# Antibody mutations at the surface of a Microviridae protein

An aspartate in a short helical stretch marks this site: a negative charge flanked by proline and valine, close to a patch of hydrophobic side chains. The target is a nonstructural protein from unclassified Microviridae, possibly just one domain of it, and the binder is an antibody Fv. Every structure here is computed, and every verdict on binding comes from a predicted assessment of the interface, not a measurement.

Target sequence: MILSVYSIRDCKSGFLRPSVDINDLVAIRAFSHAVVNSPDVLSSYCKDFDLYQIATFDDETGEISPIFPPAHIISGPDAFRQLAGSGGDV

Starting Fv: VH: DVQLVESGGGLVQPGGSRKLSCAASGFTFDDYNMHWVRQAPEKGLEWVAYISDDSDLIYYADTVKGRFTISRDNPKNTLFLQMTSLRSEDTAMYYCARNGFESFSGTFSMDVWGAGTTVTVSS VL: DIQLTQSPASLAVSLGQRVTISCRASESLTNMFGIQLQWYQQKPGQPPKLLIYAASNLESGVPARFSGSGSGTDFSLNIHPVEEDDIAMYFCQQSYQIPRTFGGGTKLEIK

Numbering runs sequentially along each chain. Binder residues are called heavy or light, and the others belong to the target. At the start, the aspartate, D40, takes hydrogen bonds from heavy N33, Y50 and N99 and forms a salt bridge with light R100. Light M32 and F33 rest on the hydrophobic patch around target I8. Each variant is compared with the parent sequence, meaning the best design so far.

## 1. Heavy S103R

Q: What happens when heavy S103R places a long, positive side chain in CDR-H3?

A: The variant is predicted to bind about as tightly as the parent sequence. Serine only grazes target S13 and L16, whereas arginine packs against both and hydrogen-bonds to the backbone of S13 and F15. The cost of immobilizing and desolvating arginine may cancel that gain. Serine stays.

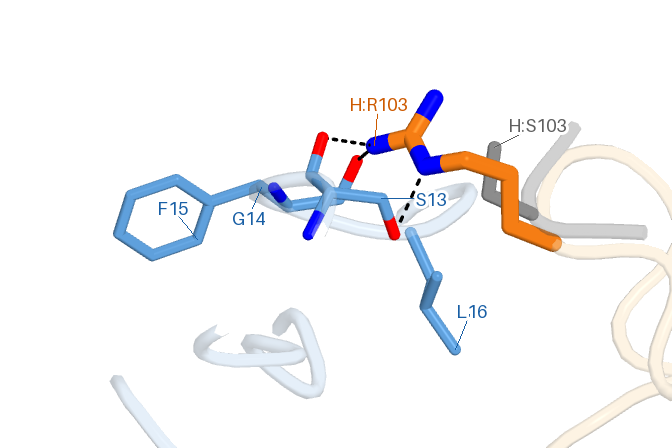
Heavy S103R near target S13, F15 and L16, with the old side chain gray, the new one orange and target residues blue. Dashes in these pictures mark polar contacts in a single prediction; the discussion ignores those that don't recur across predictions.

## 2. Heavy Y32N

Q: How does heavy Y32N, trading a ring for a small amide in CDR-H1, affect binding?

A: Predicted binding is essentially unchanged. Neither residue keeps a steady contact with the target, so the ring probably has little to contribute there. The parent sequence keeps tyrosine.

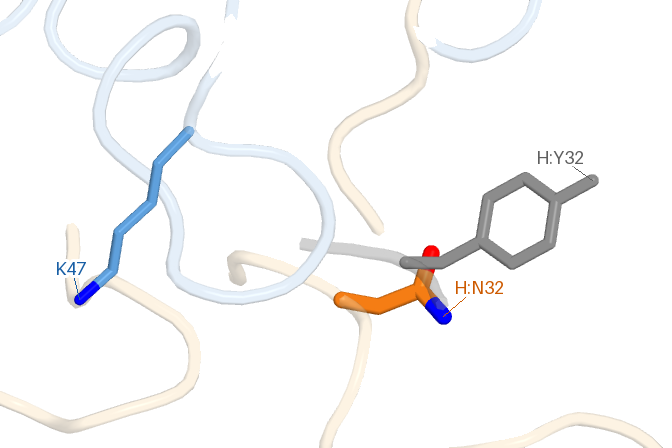
Heavy Y32N, shown with target K47.

## 3. Light F33W

Q: What follows from enlarging a CDR-L1 ring with light F33W?

A: This variant is predicted to bind more weakly. Phenylalanine nestles among target I8, L16, A34, V41 and F49, a hydrophobic pocket built from strands, helices and a loop. With tryptophan, the model settles on no reliable pose, so the new contacts cannot be read. The double ring may be too bulky for the pocket. Phenylalanine remains.

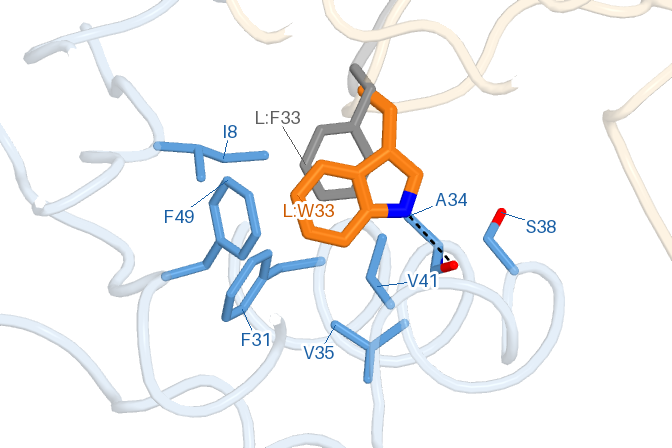
Light F33W among target I8, F31, A34, V41 and F49.

## 4. Heavy S109V

Q: How does the Fv fare with heavy S109V, a branched nonpolar residue in CDR-H3?

A: It is predicted to bind more tightly, although neither serine nor valine steadily touches the target. The changes lie elsewhere. Heavy F104 now packs against target L16 and R17 and forms a backbone-to-backbone hydrogen bond with R17, while light M32 loses contact with target L51. Valine may favor a loop shape that presents heavy F104 to the target. S109V joins the parent sequence.

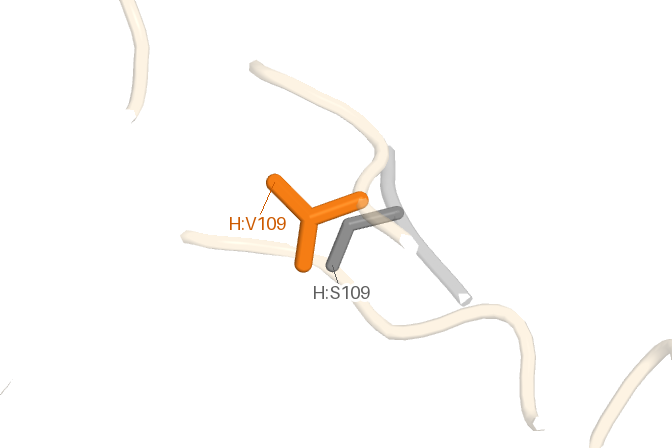
Heavy S109V, with no target residue close enough to be drawn.

## 5. Light G34Q

Q: What is the effect of adding a side chain in CDR-L1 through light G34Q?

A: The variant is predicted to bind far more weakly. Glycine just brushes target R17, and the glutamine variant has no dependable pose. Contacts alone do not explain the drop. Glycine needs little room and allows unusual backbone angles, either of which could matter right beside light F33. The mutation is dropped.

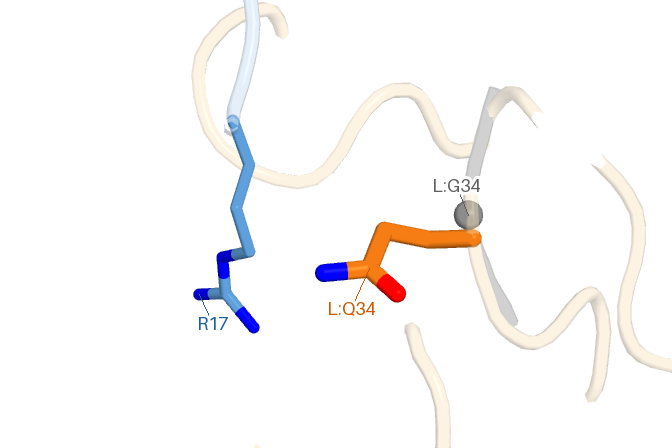
Light G34Q beside target R17.

## 6. Heavy S105D

Q: What does heavy S105D do by bringing a negative charge into CDR-H3?

A: It makes no clear difference to predicted binding. Serine has no lasting target contact, while aspartate forms a salt bridge with R17. Heavy D53 also picks up target S44 and light Q97 picks up N37, but heavy L57 lets go of S43. Water competes for charged groups, which may explain why the bridge adds so little. Serine is retained.

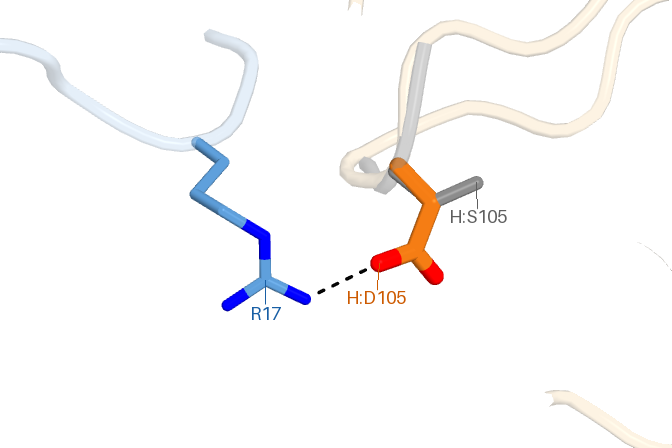
Heavy S105D with target R17.

## 7. Heavy L57F

Q: How does heavy L57F, making a CDR-H2 side chain aromatic, change binding?

A: The Fv is predicted to bind more tightly. Leucine lies against target L42 and S43, and phenylalanine keeps those contacts while reaching Y45 in the loop beyond. Its broad, flat ring seems to cover this surface better, even though heavy Y50 stops packing on D40. The mutation is carried forward.

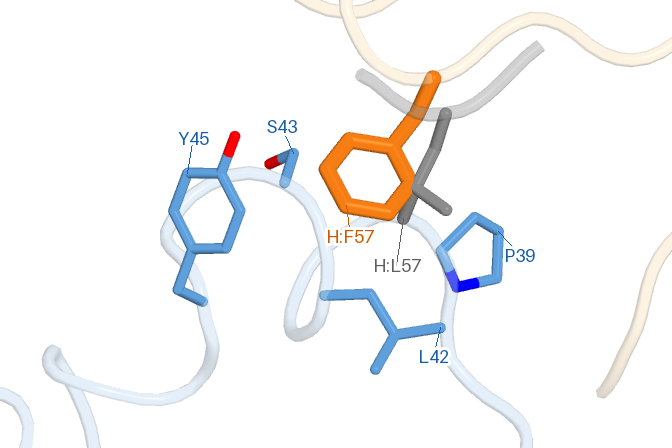
Heavy L57F with target P39, L42, S43 and Y45.

## 8. Light M32E

Q: What happens when light M32E puts a carboxylate in CDR-L1?

A: With glutamate, the Fv is predicted to bind more weakly. Methionine packs against target I8, A27, A30 and F31. Glutamate keeps all but A27, hydrogen-bonds to S19 and uses its backbone to bond with R17. However, it also brings a negative charge close to target D21. Repulsion and the burial of charge on a nonpolar surface probably outweigh the new bonds. Methionine stays.

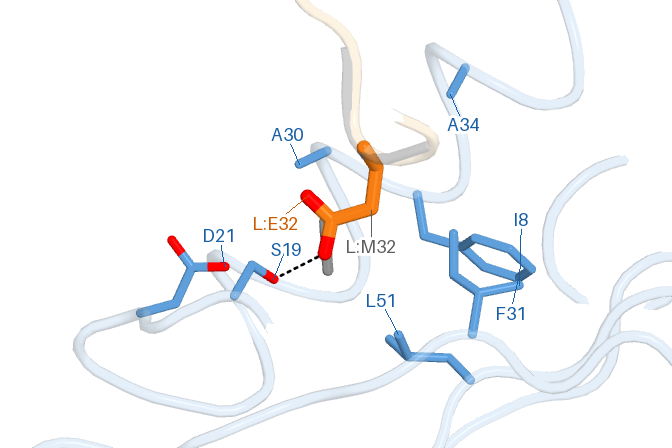
Light M32E near target I8, S19, D21, A30 and F31.

## 9. Heavy F108W

Q: What follows from enlarging a CDR-H3 ring with heavy F108W?

A: This variant is predicted to bind more tightly. Phenylalanine packs only against target D40, but tryptophan extends to V41 and F49, which also line the pocket holding light F33. The larger ring appears to fill spare room at the edge of that pocket and bury more nonpolar surface. F108W enters the parent sequence.

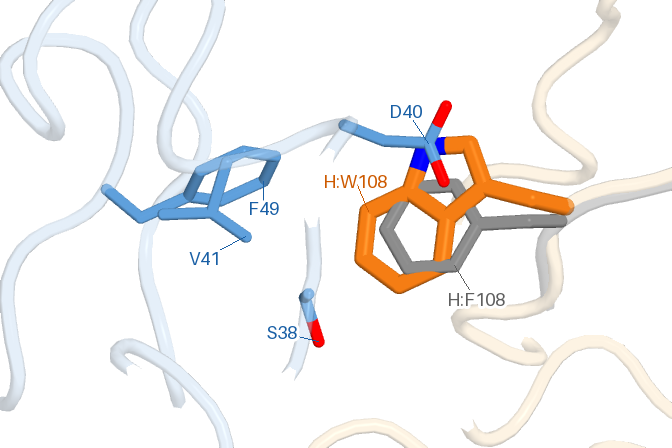
Heavy F108W with target S38, D40, V41 and F49.

## 10. Heavy F104I/W108N

Q: How does heavy F104I/W108N, replacing two CDR-H3 rings, turn out?

A: The pair is predicted to bind much more weakly. Heavy I104 only skims target R17, without phenylalanine's packing on L16 and R17 or its backbone bond. Heavy N108 hydrogen-bonds to target S38 but gives up the packing on D40, V41 and F49. Despite some gains elsewhere, heavy D56 and F57 also lose target Y45. Reduced nonpolar coverage is a likely cause, though this variant cannot divide the blame. Neither mutation is kept.

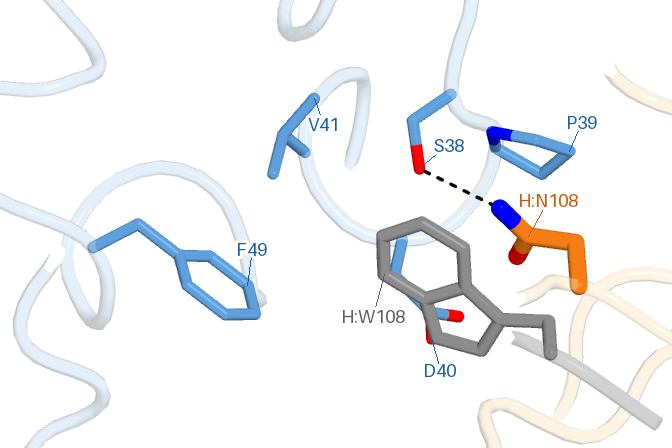
Heavy W108N, one mutation of the pair, near target S38, D40, V41 and F49.

## 11. Heavy F101K/light F33I

Q: What comes of heavy F101K/light F33I, altering CDR-H3 and CDR-L1 together?

A: The resulting Fv is predicted to bind far more weakly. Heavy F101 packs against target L16 and F49, whereas lysine loses both and sits near the like charge of target K12. Light I33 makes only glancing contact with target I8, R17, S38 and V41, leaving the pocket poorly filled. The pose shifts, trading hydrogen bonds to target P39, S43 and Y45 for ones to N37. Either mutation could be responsible, and both are discarded.

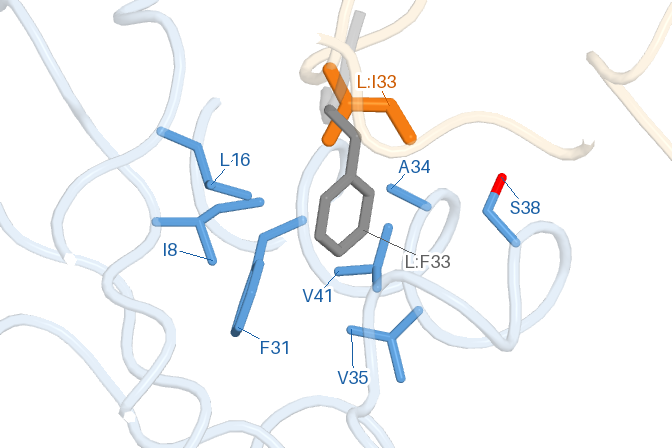
Light F33I, one mutation of the pair, among target I8, L16, A34, S38 and V41.

## 12. Heavy F57M

Q: What is the effect of heavy F57M, a flexible nonpolar side chain in CDR-H2?

A: Methionine leaves the Fv predicted to bind more weakly. Like leucine earlier, it touches target L42 and S43 but misses Y45. Hydrogen bonds from heavy N33 to S43 and heavy Y50 to the P39 backbone also disappear, as does heavy W108's contact with F49. Hydrophobicity alone seems insufficient without the ring's shape. Phenylalanine stays.

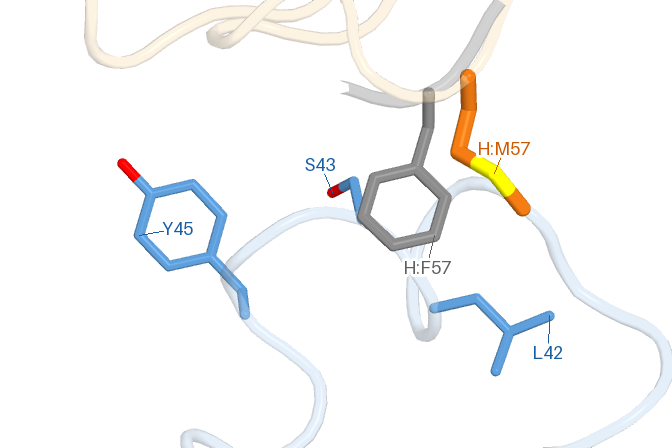
Heavy F57M with target L42, S43 and Y45.

## 13. Heavy Y59W/N99V

Q: How does the Fv respond to heavy Y59W/N99V, in CDR-H2 and CDR-H3 respectively?

A: It is predicted to bind more tightly. Heavy Y59 rests on target P39, and tryptophan covers L42 as well. Heavy V99 gives up asparagine's hydrogen bond to D40 and scarcely touches it, but heavy N33 now bonds to that aspartate, and light R100 gains packing on P39. Wider nonpolar contact with a replacement partner for D40 could explain the result, although neither mutation is tested alone. Both pass into the parent sequence.

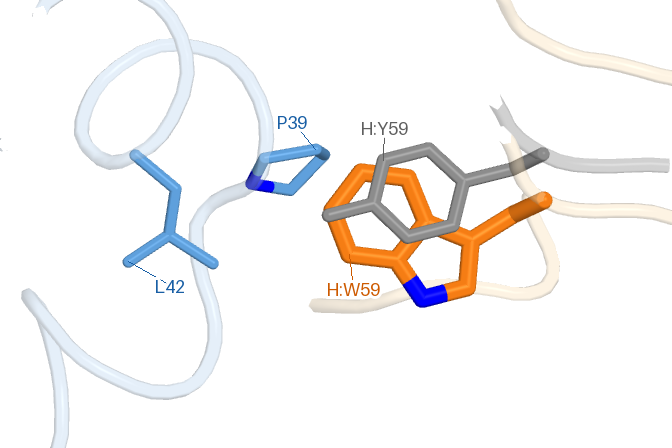
Heavy Y59W, one mutation of the pair, with target P39 and L42.

## 14. Heavy F104L

Q: What does heavy F104L do by making this CDR-H3 residue aliphatic?

A: The variant is predicted to bind more weakly. Phenylalanine packs against target L16 and R17 and bonds to R17 through the backbone. Leucine, like isoleucine before it, merely grazes R17, and light N31 loses its own backbone bond to that residue. The ring probably helps hold the binder against this target loop. The mutation is set aside.

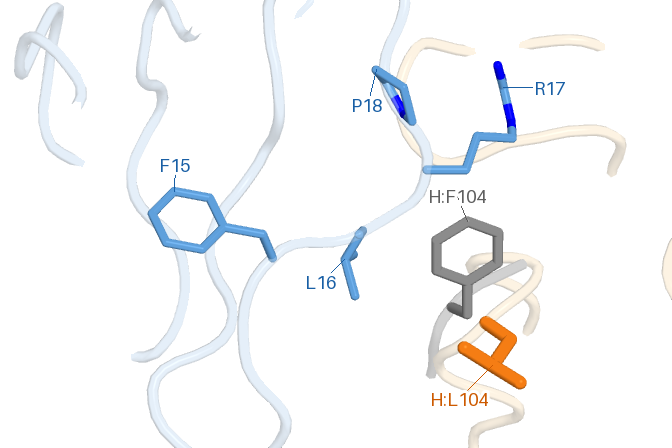
Heavy F104L beside target F15, L16, R17 and P18.

## 15. Heavy F57Y

Q: What happens when heavy F57Y adds a hydroxyl to the CDR-H2 ring?

A: The tyrosine variant is predicted to bind more weakly. It keeps the packing on target L42, S43 and Y45 and adds a hydrogen bond to the L42 backbone, so the contacts do not account for the loss. Stripping water from the hydroxyl may cost more than the bond returns. The parent sequence keeps phenylalanine.

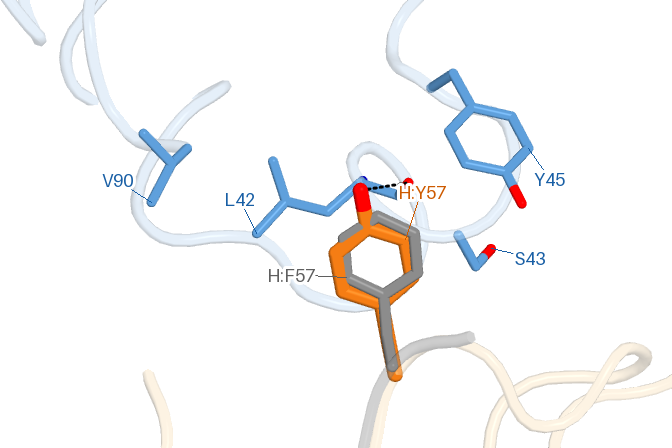
Heavy F57Y with target L42, S43, Y45 and V90.

## 16. Light F33Y/Y96K

Q: How does light F33Y/Y96K, changing CDR-L1 and CDR-L3, affect binding?

A: This Fv is predicted to bind much more weakly. Light Y33 touches the same pocket residues as phenylalanine but carries a polar hydroxyl among them. Light Y96 packs against target H33, while lysine abandons it and just brushes N37. Light N31 also loses its bond to R17, and light M32 its contact with target Y6. A buried hydroxyl, the lost ring or both may be at fault. Neither mutation is adopted.

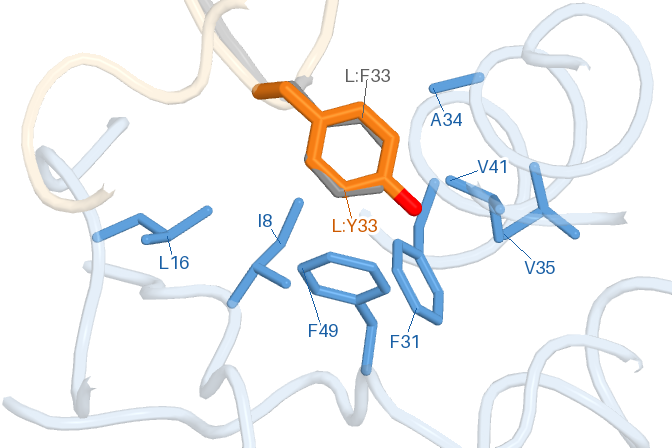
Light F33Y, one mutation of the pair, among target I8, L16, A34, V41 and F49.

## 17. Heavy D56G

Q: What follows from removing a CDR-H2 side chain with heavy D56G?

A: Predicted binding stays about level. Aspartate hydrogen-bonds to target Y45 and packs against it, while glycine hardly reaches it. That interaction apparently adds little, perhaps because water can substitute. The parent sequence is unchanged.

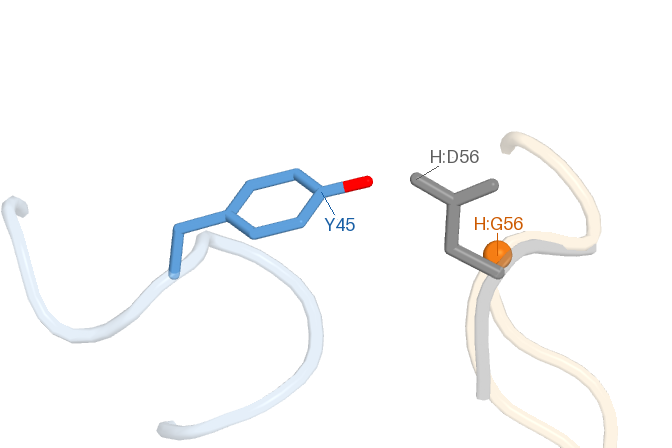
Heavy D56G beside target Y45.

## The final design

The best design overall is variant 13, carrying heavy L57F/Y59W/N99V/F108W/S109V and the original light chain. It is predicted to bind far more tightly than the starting Fv, with a confidently modelled interface.

Final Fv: VH: DVQLVESGGGLVQPGGSRKLSCAASGFTFDDYNMHWVRQAPEKGLEWVAYISDDSDFIWYADTVKGRFTISRDNPKNTLFLQMTSLRSEDTAMYYCARVGFESFSGTWVMDVWGAGTTVTVSS VL: DIQLTQSPASLAVSLGQRVTISCRASESLTNMFGIQLQWYQQKPGQPPKLLIYAASNLESGVPARFSGSGSGTDFSLNIHPVEEDDIAMYFCQQSYQIPRTFGGGTKLEIK

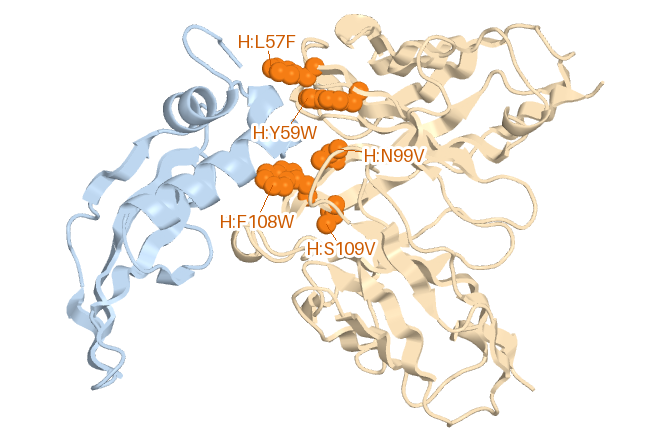
The whole final complex, with the target pale blue, the binder pale orange and side chains that differ from the start shown as orange spheres.

## What this target wants

The predictions favor well-fitted aromatic rings around a polar anchor. Target D40 is met by heavy N33 and Y50 and the positive charge of light R100. The neighboring hydrophobic patch favors phenylalanine at light 33, nonpolar methionine at light 32 and tryptophan at heavy 108, with heavy F101 covering target L16 and F49.

Along target P39 to Y45, the models prefer phenylalanine at heavy 57 over leucine, methionine or tyrosine, and favor heavy W59 and V99 as a pair. The loop at target L16 and R17 suits a ring at heavy 104, apparently positioned with help from heavy V109.

The predictions argue against extra bulk at light 33 or 34, a negative charge near target D21, and replacing interface rings with aliphatic or polar side chains. New polar contacts from heavy 103 and 105 bring no clear predicted gain, so close nonpolar fit looks more useful here than additional hydrogen bonds or salt bridges.